Substitutions in a minibinder designed against hypoxanthine phosphoribosyltransferase

The target was hypoxanthine phosphoribosyltransferase from unclassified Klosneuvirinae.

Target sequence: MTEPLFTESDLAMKVSELGKKITEDYKDKQLLCVSILKGSFIFMADLIRGIDNADLTTEFMVVSSYGTGTTSSGNVKIILDLKVDIRGKHVLIVEDIIDTGLTIKHLMAVLGERKPASMEVCSLLLRKSTTAPSPIPKYVGFEITATDFVVGYGLDHDEKLRNLKYIVKKVDI

Starting binder sequence: GLTDEDFPIIMRALWEDDEDNGEDIVKAFDNPENRDQFLEFVLRNLKVMYPDLSESQLEHFKELGREEFEKFKAEVEERKAQ

Predicted structure:
């Protein structure tokens, strides 16, 4: 509603910066970037265009924090799984925003059983309103506070506002 | 690669909102221009991730997305009638 917290130019510059850093860190490695839908979709597309790696591949996952009956903690239900074997690959999980990191932590435990060579997290946004995240992302675009309102670029506002129609308007990004 | 079975799952993941059960998306996408702009946006980004997708495959996925929206809309409207 008010002034943008991060402009299109701010995002482009940060994504380029992250892409260069990832390029350097994963030189000569088989890199698999995994986008966790839904909010990371745009960020992922822009990020991978900034990564120069001859062995870069990409995948999506759709997951939910599914619990049995009334219990919801501890379980991750995979709705759309990776289409490739990740053994020996360097996996970079790409997220739009991390608050506590609980969903990512559980997902990393599940994927860790598949024996990737490494597994790290790149998040466009890290919200400071929580205690220290677990896991701590290796790559962070911007840090935001609990009161920062963020829409566009594939992002919903946190649970305070519902903005799906803003996501579908390209002019609002 | 990306299959006919995968694309509707991806679209559903991008549409769904836990708190309003999709009512805002249905309202927004009843305008076909908004719907088609969103589909074209999604497909452009998918082409980045799956560069081997042909133009005919992309057009096919666009039609699948339109069909999936109609299914989603029917589901949302059915829940509202309860």
């Amino acid at each position: 509603m008010t002034e943008p917290l991060f402009t299109e130019s701010d995002l482009a510059m940060k994504v380029s910066e992250l892409g260069k850093k990832i390029t350097e860190d994963y030189k000569d490695k088989q890199l698999l970037c995994v986008s966790i839908l839904k909010g990371s979709f745009i960020f992922m597309a822009d990020l991978i265009r900034g990564i120069d790696n001859a062995d870069l591949t990409t995948e999506f996952m759709v997951v939910s924090s599914y619990g049995t009956g009334t219990t919801s903690s501890g379980n991750v239900k995979i709705i759309l799984d990776l289409k490739v074997d990740i053994r020996g690959k360097h996996v970079l999980i790409v997220e739009d925003i991390i608050d506590t990191g609980l969903t990512i932590k559980h997902l990393m435990a599940v994927l860790g059983e598949r024996k990737p060579a490494s597994m790290e997290v790149c998040s466009l946004l890290l919200r400071k309103s929580t205690t220290a995240p677990s896991p701590i992302p290796k790559y962070v675009g911007f840090e935001i506070t609990a009161t920062d309102f963020v829409v566009g670029y594939g992002l919903d506002h946190d649970e305070k506002l519902r903005n799906l129609k803003y996501i579908v308007k390209k002019v609002d990004i | 690669g990306l299959t006919d079975e995968d694309f509707p799952i991806i679209m559903r993941a991008l549409w769904e909102d836990d708190e309003d059960n999709g009512e805002d998306i249905v309202k927004a996408f009843d305008n076909p221009e908004n719907r088609d702009q969103f589909l074209e946006f999604v497909l452009r980004n998918l082409k980045v991730m799956y560069p081997d997708l042909s133009e005919s495959q992309l057009e096919h996925f666009k039609e699948l997305g339109r069909e999936e929206f109609e299914k989603f809309k029917a589901e949302v409207e059915e829940r509202k009638a309860q």

Binding was never measured; every structure and effect described here is a computational prediction.

1. The first variant introduced Arg44Lys, Met49Leu and Lys62Leu into the starting binder, which served as the baseline. Arg44 and Lys62 had no stable contact with the target. Met49, in helix 3, lay against target Phe41, Met44, Ala45, Ile48 and Phe60 and formed a backbone hydrogen bond to Thr58. Predicted affinity was essentially unchanged, and the baseline was retained. Leu49 kept the hydrogen bond and most of the packing, exchanging target Ala45 for Thr58, while the other two positions still made no lasting contact. This nonpolar patch appeared to accept either aliphatic side chain.

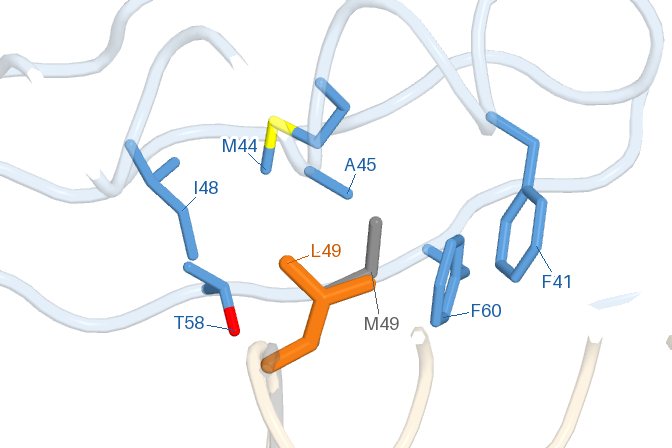
Met49Leu beside target Phe41, Met44, Ala45, Ile48, Thr58 and Phe60, with the old side chain gray, the new one orange and target residues blue. Here and below, any dashes link polar atoms that lie close in one sampled model; only those that persist from model to model count as bonds in the text.

2. Ile25Phe enlarged a residue in binder helix 2 that did not consistently touch the target. The substitution was predicted to be harmless but offered no advantage, and it was not kept. The new ring rested against target Glu159, while binder Ala13 lost contact with target Leu37. A charged residue was probably an unrewarding partner for a phenyl ring.

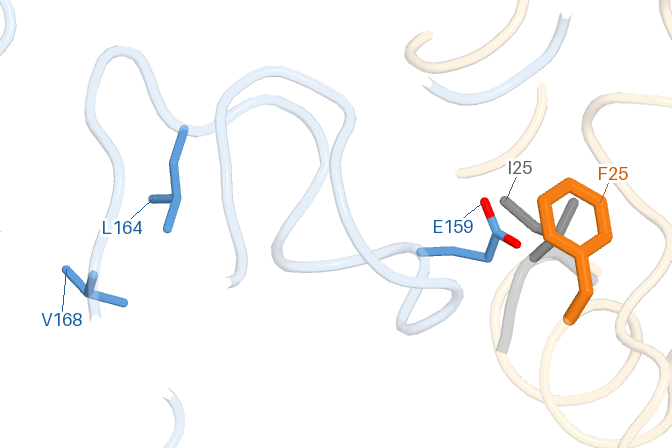
Ile25Phe with target Glu159, Leu164 and Val168.

3. Asn45His replaced a helix 3 residue that packed against target Phe41 and Ala45. The modelled interaction stayed about as strong, so the baseline stood. His45 preserved those contacts and also reached target Ile42. Elsewhere, binder Asp6 gained contact with target Leu80, and binder Leu14 parted from target Phe41. The site evidently had room for an imidazole ring, although the gains and losses may have cancelled.

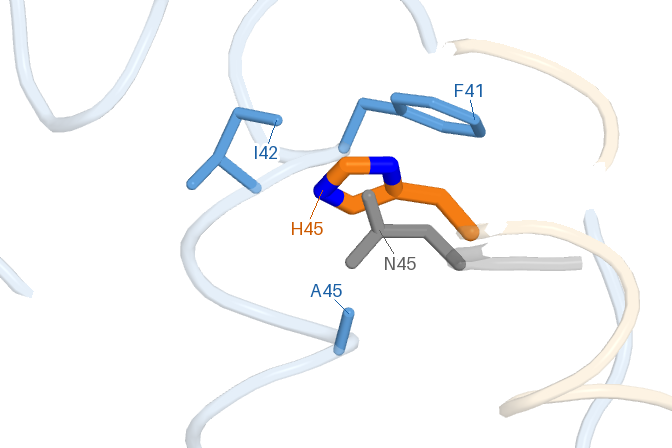
Asn45His with target Phe41, Ile42 and Ala45.

4. Ile10Gln, Leu14Trp and Asp17Ala were made together. In binder helix 1, Ile10 sat against target Leu37, Phe60 and Leu80, and Leu14 against Lys38 and Phe41; Asp17, in the following loop, only grazed target Lys38. The variant was a poorer predicted binder and was discarded. It could not be placed reliably on the target, so its contacts were unknown. A polar amide in a hydrophobic patch at position 10, or crowding by tryptophan at position 14, could have been responsible, but the effects were not separated.

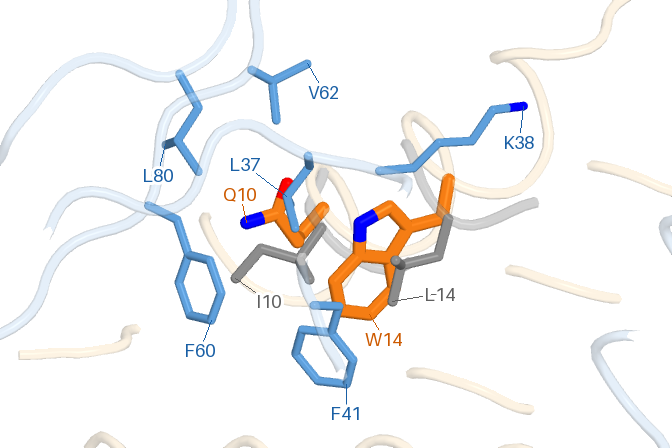
Ile10Gln and Leu14Trp, superimposed on the baseline pose, with target Leu37, Lys38, Phe41, Phe60, Val62 and Leu80.

5. The next variant combined Phe41Tyr, Leu46Lys and Tyr50Ser, in and just after helix 3. Binder Phe41 had touched target Ile42, Leu46 had touched target Phe41 and Phe60, and Tyr50 had leaned on target Phe60. The modelled interaction got weaker, and the substitutions were dropped. No dependable binding arrangement emerged. All three changes added polarity or removed nonpolar surface. Placing a lysine charge against the target's aromatic rings was a plausible cause, though no single substitution could be blamed.

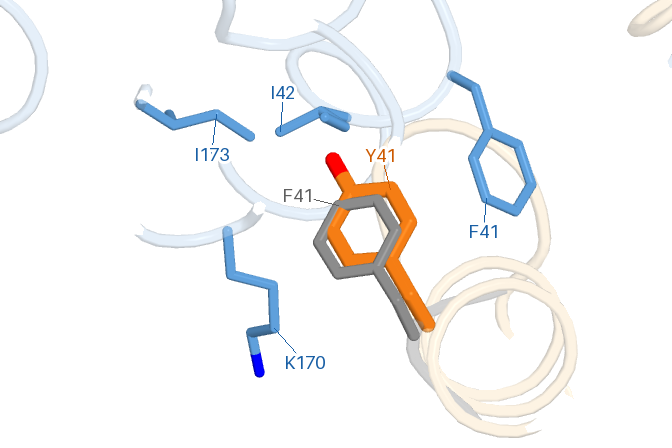
Binder Phe41Tyr, superimposed on the baseline pose, with target Phe41, Ile42, Lys170 and Ile173.

6. Phe38Trp altered a helix 3 residue with no persistent target contact. Predicted affinity neither rose nor fell appreciably, leaving the baseline in place. The indole just brushed target Arg162. Aromatic rings can stack favorably with arginine, but this contact was probably too slight to matter.

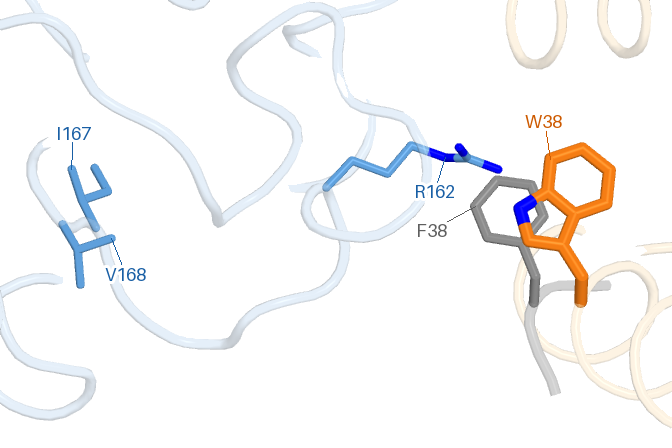
Phe38Trp with target Arg162, Ile167 and Val168.

7. Glu19Leu, Asn45Leu and Gln57Glu were tested as a set. Of the original residues, only Asn45 steadily engaged the target, at Phe41 and Ala45. The variant was about as good a predicted binder as the baseline and was not adopted. The binder shifted on the target, and Leu45 added contact with target Ile42, as histidine had; Leu19 and Glu57 made no stable contacts. Position 45 thus seemed tolerant of both polar and nonpolar side chains, with little gained from reaching Ile42.

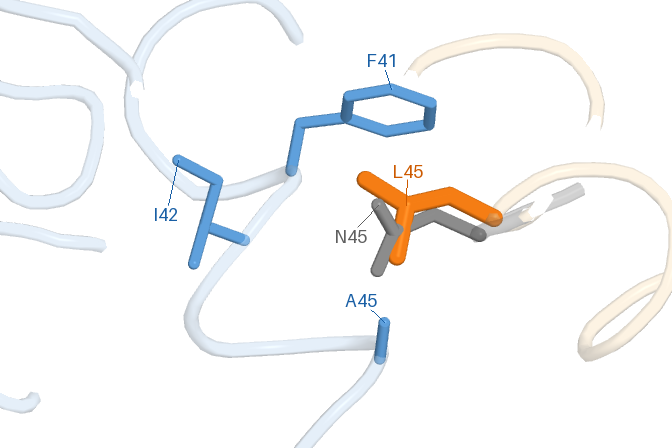
Asn45Leu with target Phe41, Ile42 and Ala45.

8. Ala28Glu, Val42Phe and Asn45His were introduced together. Ala28, in helix 2, had no regular contact with the target. In helix 3, Val42 touched target Phe41, and Asn45 touched target Phe41 and Ala45. Predicted affinity rose sharply, and this variant became the baseline. In a shifted pose, Glu28 lay against target Lys160 and formed a salt bridge with Arg162, Phe42 spanned target Phe41 and Phe60, and His45 added target Ile42. Binder Asp6 and Phe41 gained contacts with target Leu80 and Phe41, respectively, while Ala13 lost target Leu37 and Met49 lost target Phe41 and Ala45. Because Asn45His alone had been neutral, the gain probably involved the aromatic packing, the charge pairing or the combination.

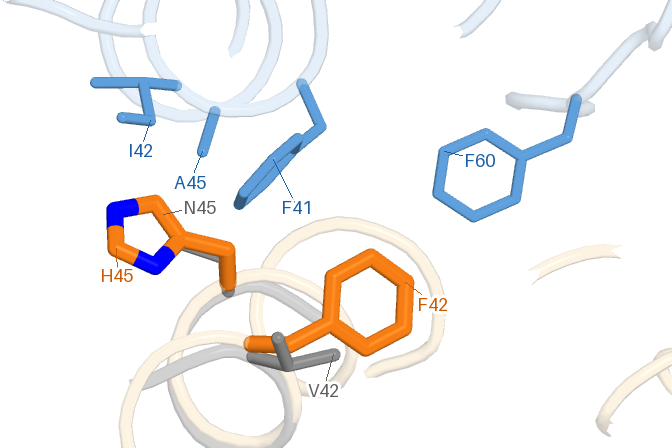
Asn45His and Val42Phe with target Phe41, Ile42, Ala45 and Phe60.

9. Glu19Met, Phe41Leu and Phe42Leu were applied to the new baseline. The binder's loop residue Glu19 lay near the similarly charged target Asp158. Binder Phe41 contacted target Phe41, Ile42 and Asn163, and Phe42 contacted target Phe41 and Phe60. The combination was predicted to be very harmful and was rejected. The binder moved, leaving Leu41 only skimming target Asn163, Leu42 only skimming target Phe41, and Met19 without stable contact. The backbone hydrogen bond from binder Glu16 to target Lys38 also disappeared. Loss of the aromatic packing likely outweighed any relief of charge repulsion.

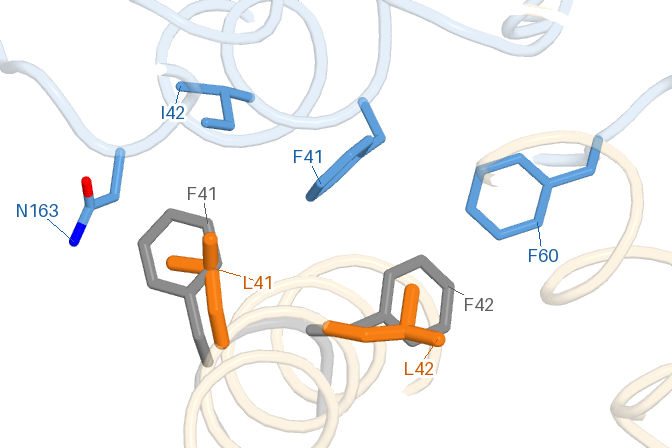
Binder Phe41Leu and Phe42Leu with target Phe41, Ile42, Phe60 and Asn163.

10. Phe42Leu was then made alone, replacing the ring that lay against target Phe41 and Phe60. The modelled interaction became much weaker, and Phe42 was retained. Leu42 touched target Phe41 but not Phe60, and the pose changed. Binder Asp6 and Ile10 lost target Leu80, and Met49 lost its packing against target Thr58, although binder Ile9, Ala13 and Leu46 picked up contacts. Hydrophobicity alone therefore seemed insufficient at position 42. A broad, flat ring probably seated helix 3 on the target's aromatic surface better than a branched chain did.

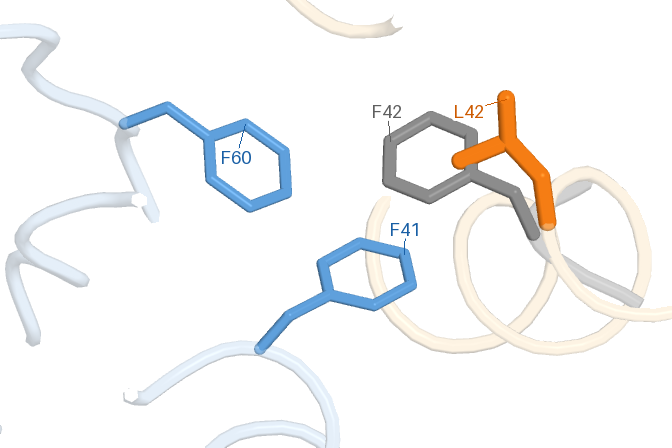
Phe42Leu with target Phe41 and Phe60.

11. Ile9Arg changed a helix 1 residue that, in this baseline, lightly touched target Ile79 and Leu80. The result was a far poorer predicted binder, which was set aside. Arg9 kept only a marginal contact with target Ile79, while binder Leu14 lost target Phe41 and binder Phe42 lost target Phe60. A long, charged side chain may have been ill suited to this nonpolar edge, but the modest contact changes did not fully explain so large an effect.

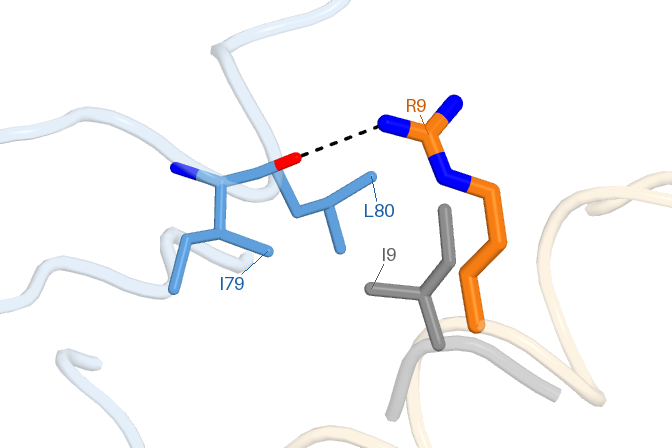
Ile9Arg with target Ile79 and Leu80.

12. Asp17Arg reversed the charge of a binder loop residue lying near the acidic target Asp158. The substitution was predicted to be neutral, and the baseline was unchanged. Arg17 made only glancing contact with target His157 and Glu159 and formed no salt bridge. Charges at this position were probably too exposed to solvent to contribute much.

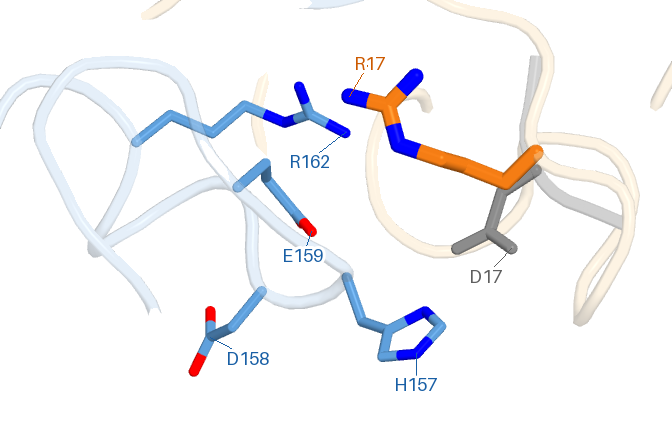
Asp17Arg with target His157, Asp158, Glu159 and Arg162.

13. Tyr50Lys replaced the residue just beyond binder helix 3, whose ring rested on target Phe60. The modelled interaction got stronger, and the variant became the baseline. Lys50 formed a hydrogen bond to the backbone of target Thr58 and a salt bridge with Glu59. Binder Leu14 lost target Lys38, Phe42 lost target Phe60, and Glu28 came near the like charge of target Glu159. The flexible amine apparently suited the polar groups on this target strand well enough to offset those costs. The result also suggested that the value of Phe42 did not depend on touching Phe60.

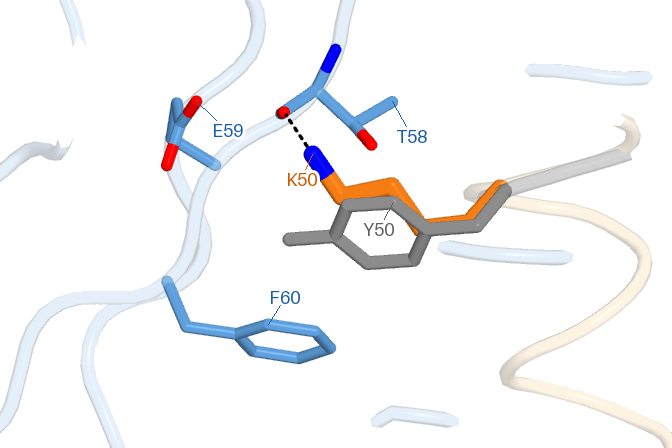
Tyr50Lys with target Thr58, Glu59 and Phe60.

14. Glu28Met removed a charge from binder helix 2, where the glutamate now lay against target Glu159, another acid. Predicted affinity fell, so Glu28 was kept. Met28 had no stable target contact, the binder shifted, and Leu14 regained target Lys38. These contacts did not readily explain the loss, since an apparent repulsion had been removed. The glutamate may have helped orient the binder through attraction to target Lys160 and Arg162, which it had contacted in variant 8.

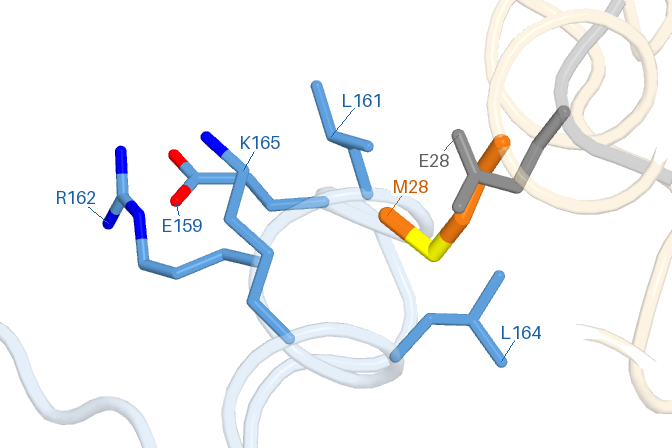
Glu28Met with target Glu159, Leu161, Arg162, Leu164 and Lys165.

15. Ala13Phe put a large ring in place of a helix 1 methyl group that touched target Val62. The substitution was predicted to be harmful and was not carried forward. Phe13 nevertheless contacted target Leu37, Lys38 and Val62 and made a backbone hydrogen bond to Lys38. Binder Leu14 regained target Lys38, and proximity to target Glu159 passed from binder Glu28 to Asp17, with Ile25 also touching it. The added contacts did not account for the outcome; the ring may have been too bulky for helix 1 to sit comfortably.

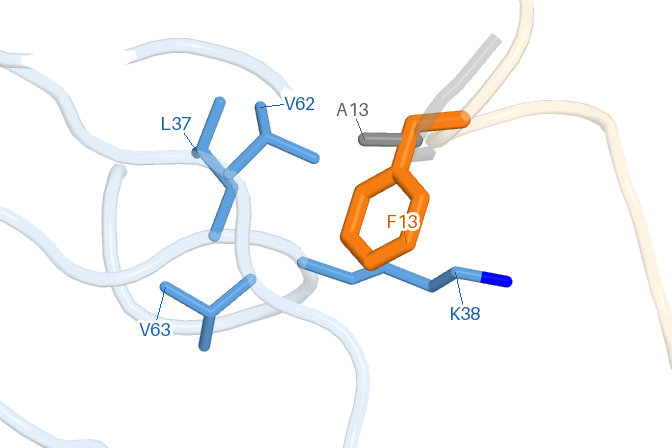
Ala13Phe with target Leu37, Lys38, Val62 and Val63.

The best design was variant 13, carrying Ala28Glu, Val42Phe, Asn45His and Tyr50Lys. It was a far better predicted binder than the starting design, and its interface was modelled with confidence.

Final binder sequence: GLTDEDFPIIMRALWEDDEDNGEDIVKEFDNPENRDQFLEFFLRHLKVMKPDLSESQLEHFKELGREEFEKFKAEVEERKAQ

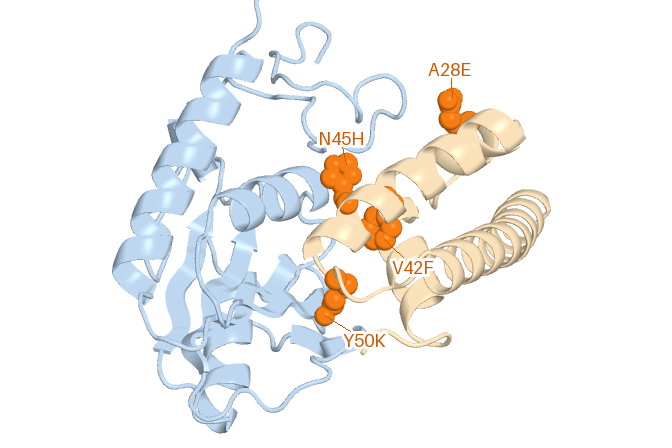
The final complex, with the target pale blue, the binder pale orange and side chains that differ from the start as orange spheres.

Overall, the predictions favored a largely nonpolar helix 3 covering the target surface around Phe41, Ile42, Met44, Ala45, Ile48 and Phe60. The clearest preference was for an aromatic ring at binder position 42, against target Phe41. It was accompanied by binder Phe41, Leu46, Val48 and Met49, with leucine tolerated at 49 and several side chains at 45. On helix 1, the predictions favored nonpolar Ile9, Ile10 and Leu14 and a small residue at 13, facing target Leu37, Phe41, Phe60, Val62 and Leu80, although positions 10 and 14 were never tested singly.

Around this core, the preferred residues were lysine at binder position 50, for target Thr58 and Glu59, and glutamate at 28. The final model also retained a salt bridge from binder Asp6 to target Lys83 and backbone hydrogen bonds from binder Glu16 and Met49 to target Lys38 and Thr58. The predictions disfavored leucine at binder position 42, arginine at 9, methionine at 28 and phenylalanine at 13, as well as combinations that made the core more polar. Larger side chains at peripheral positions 17, 25 and 38 brought no predicted benefit.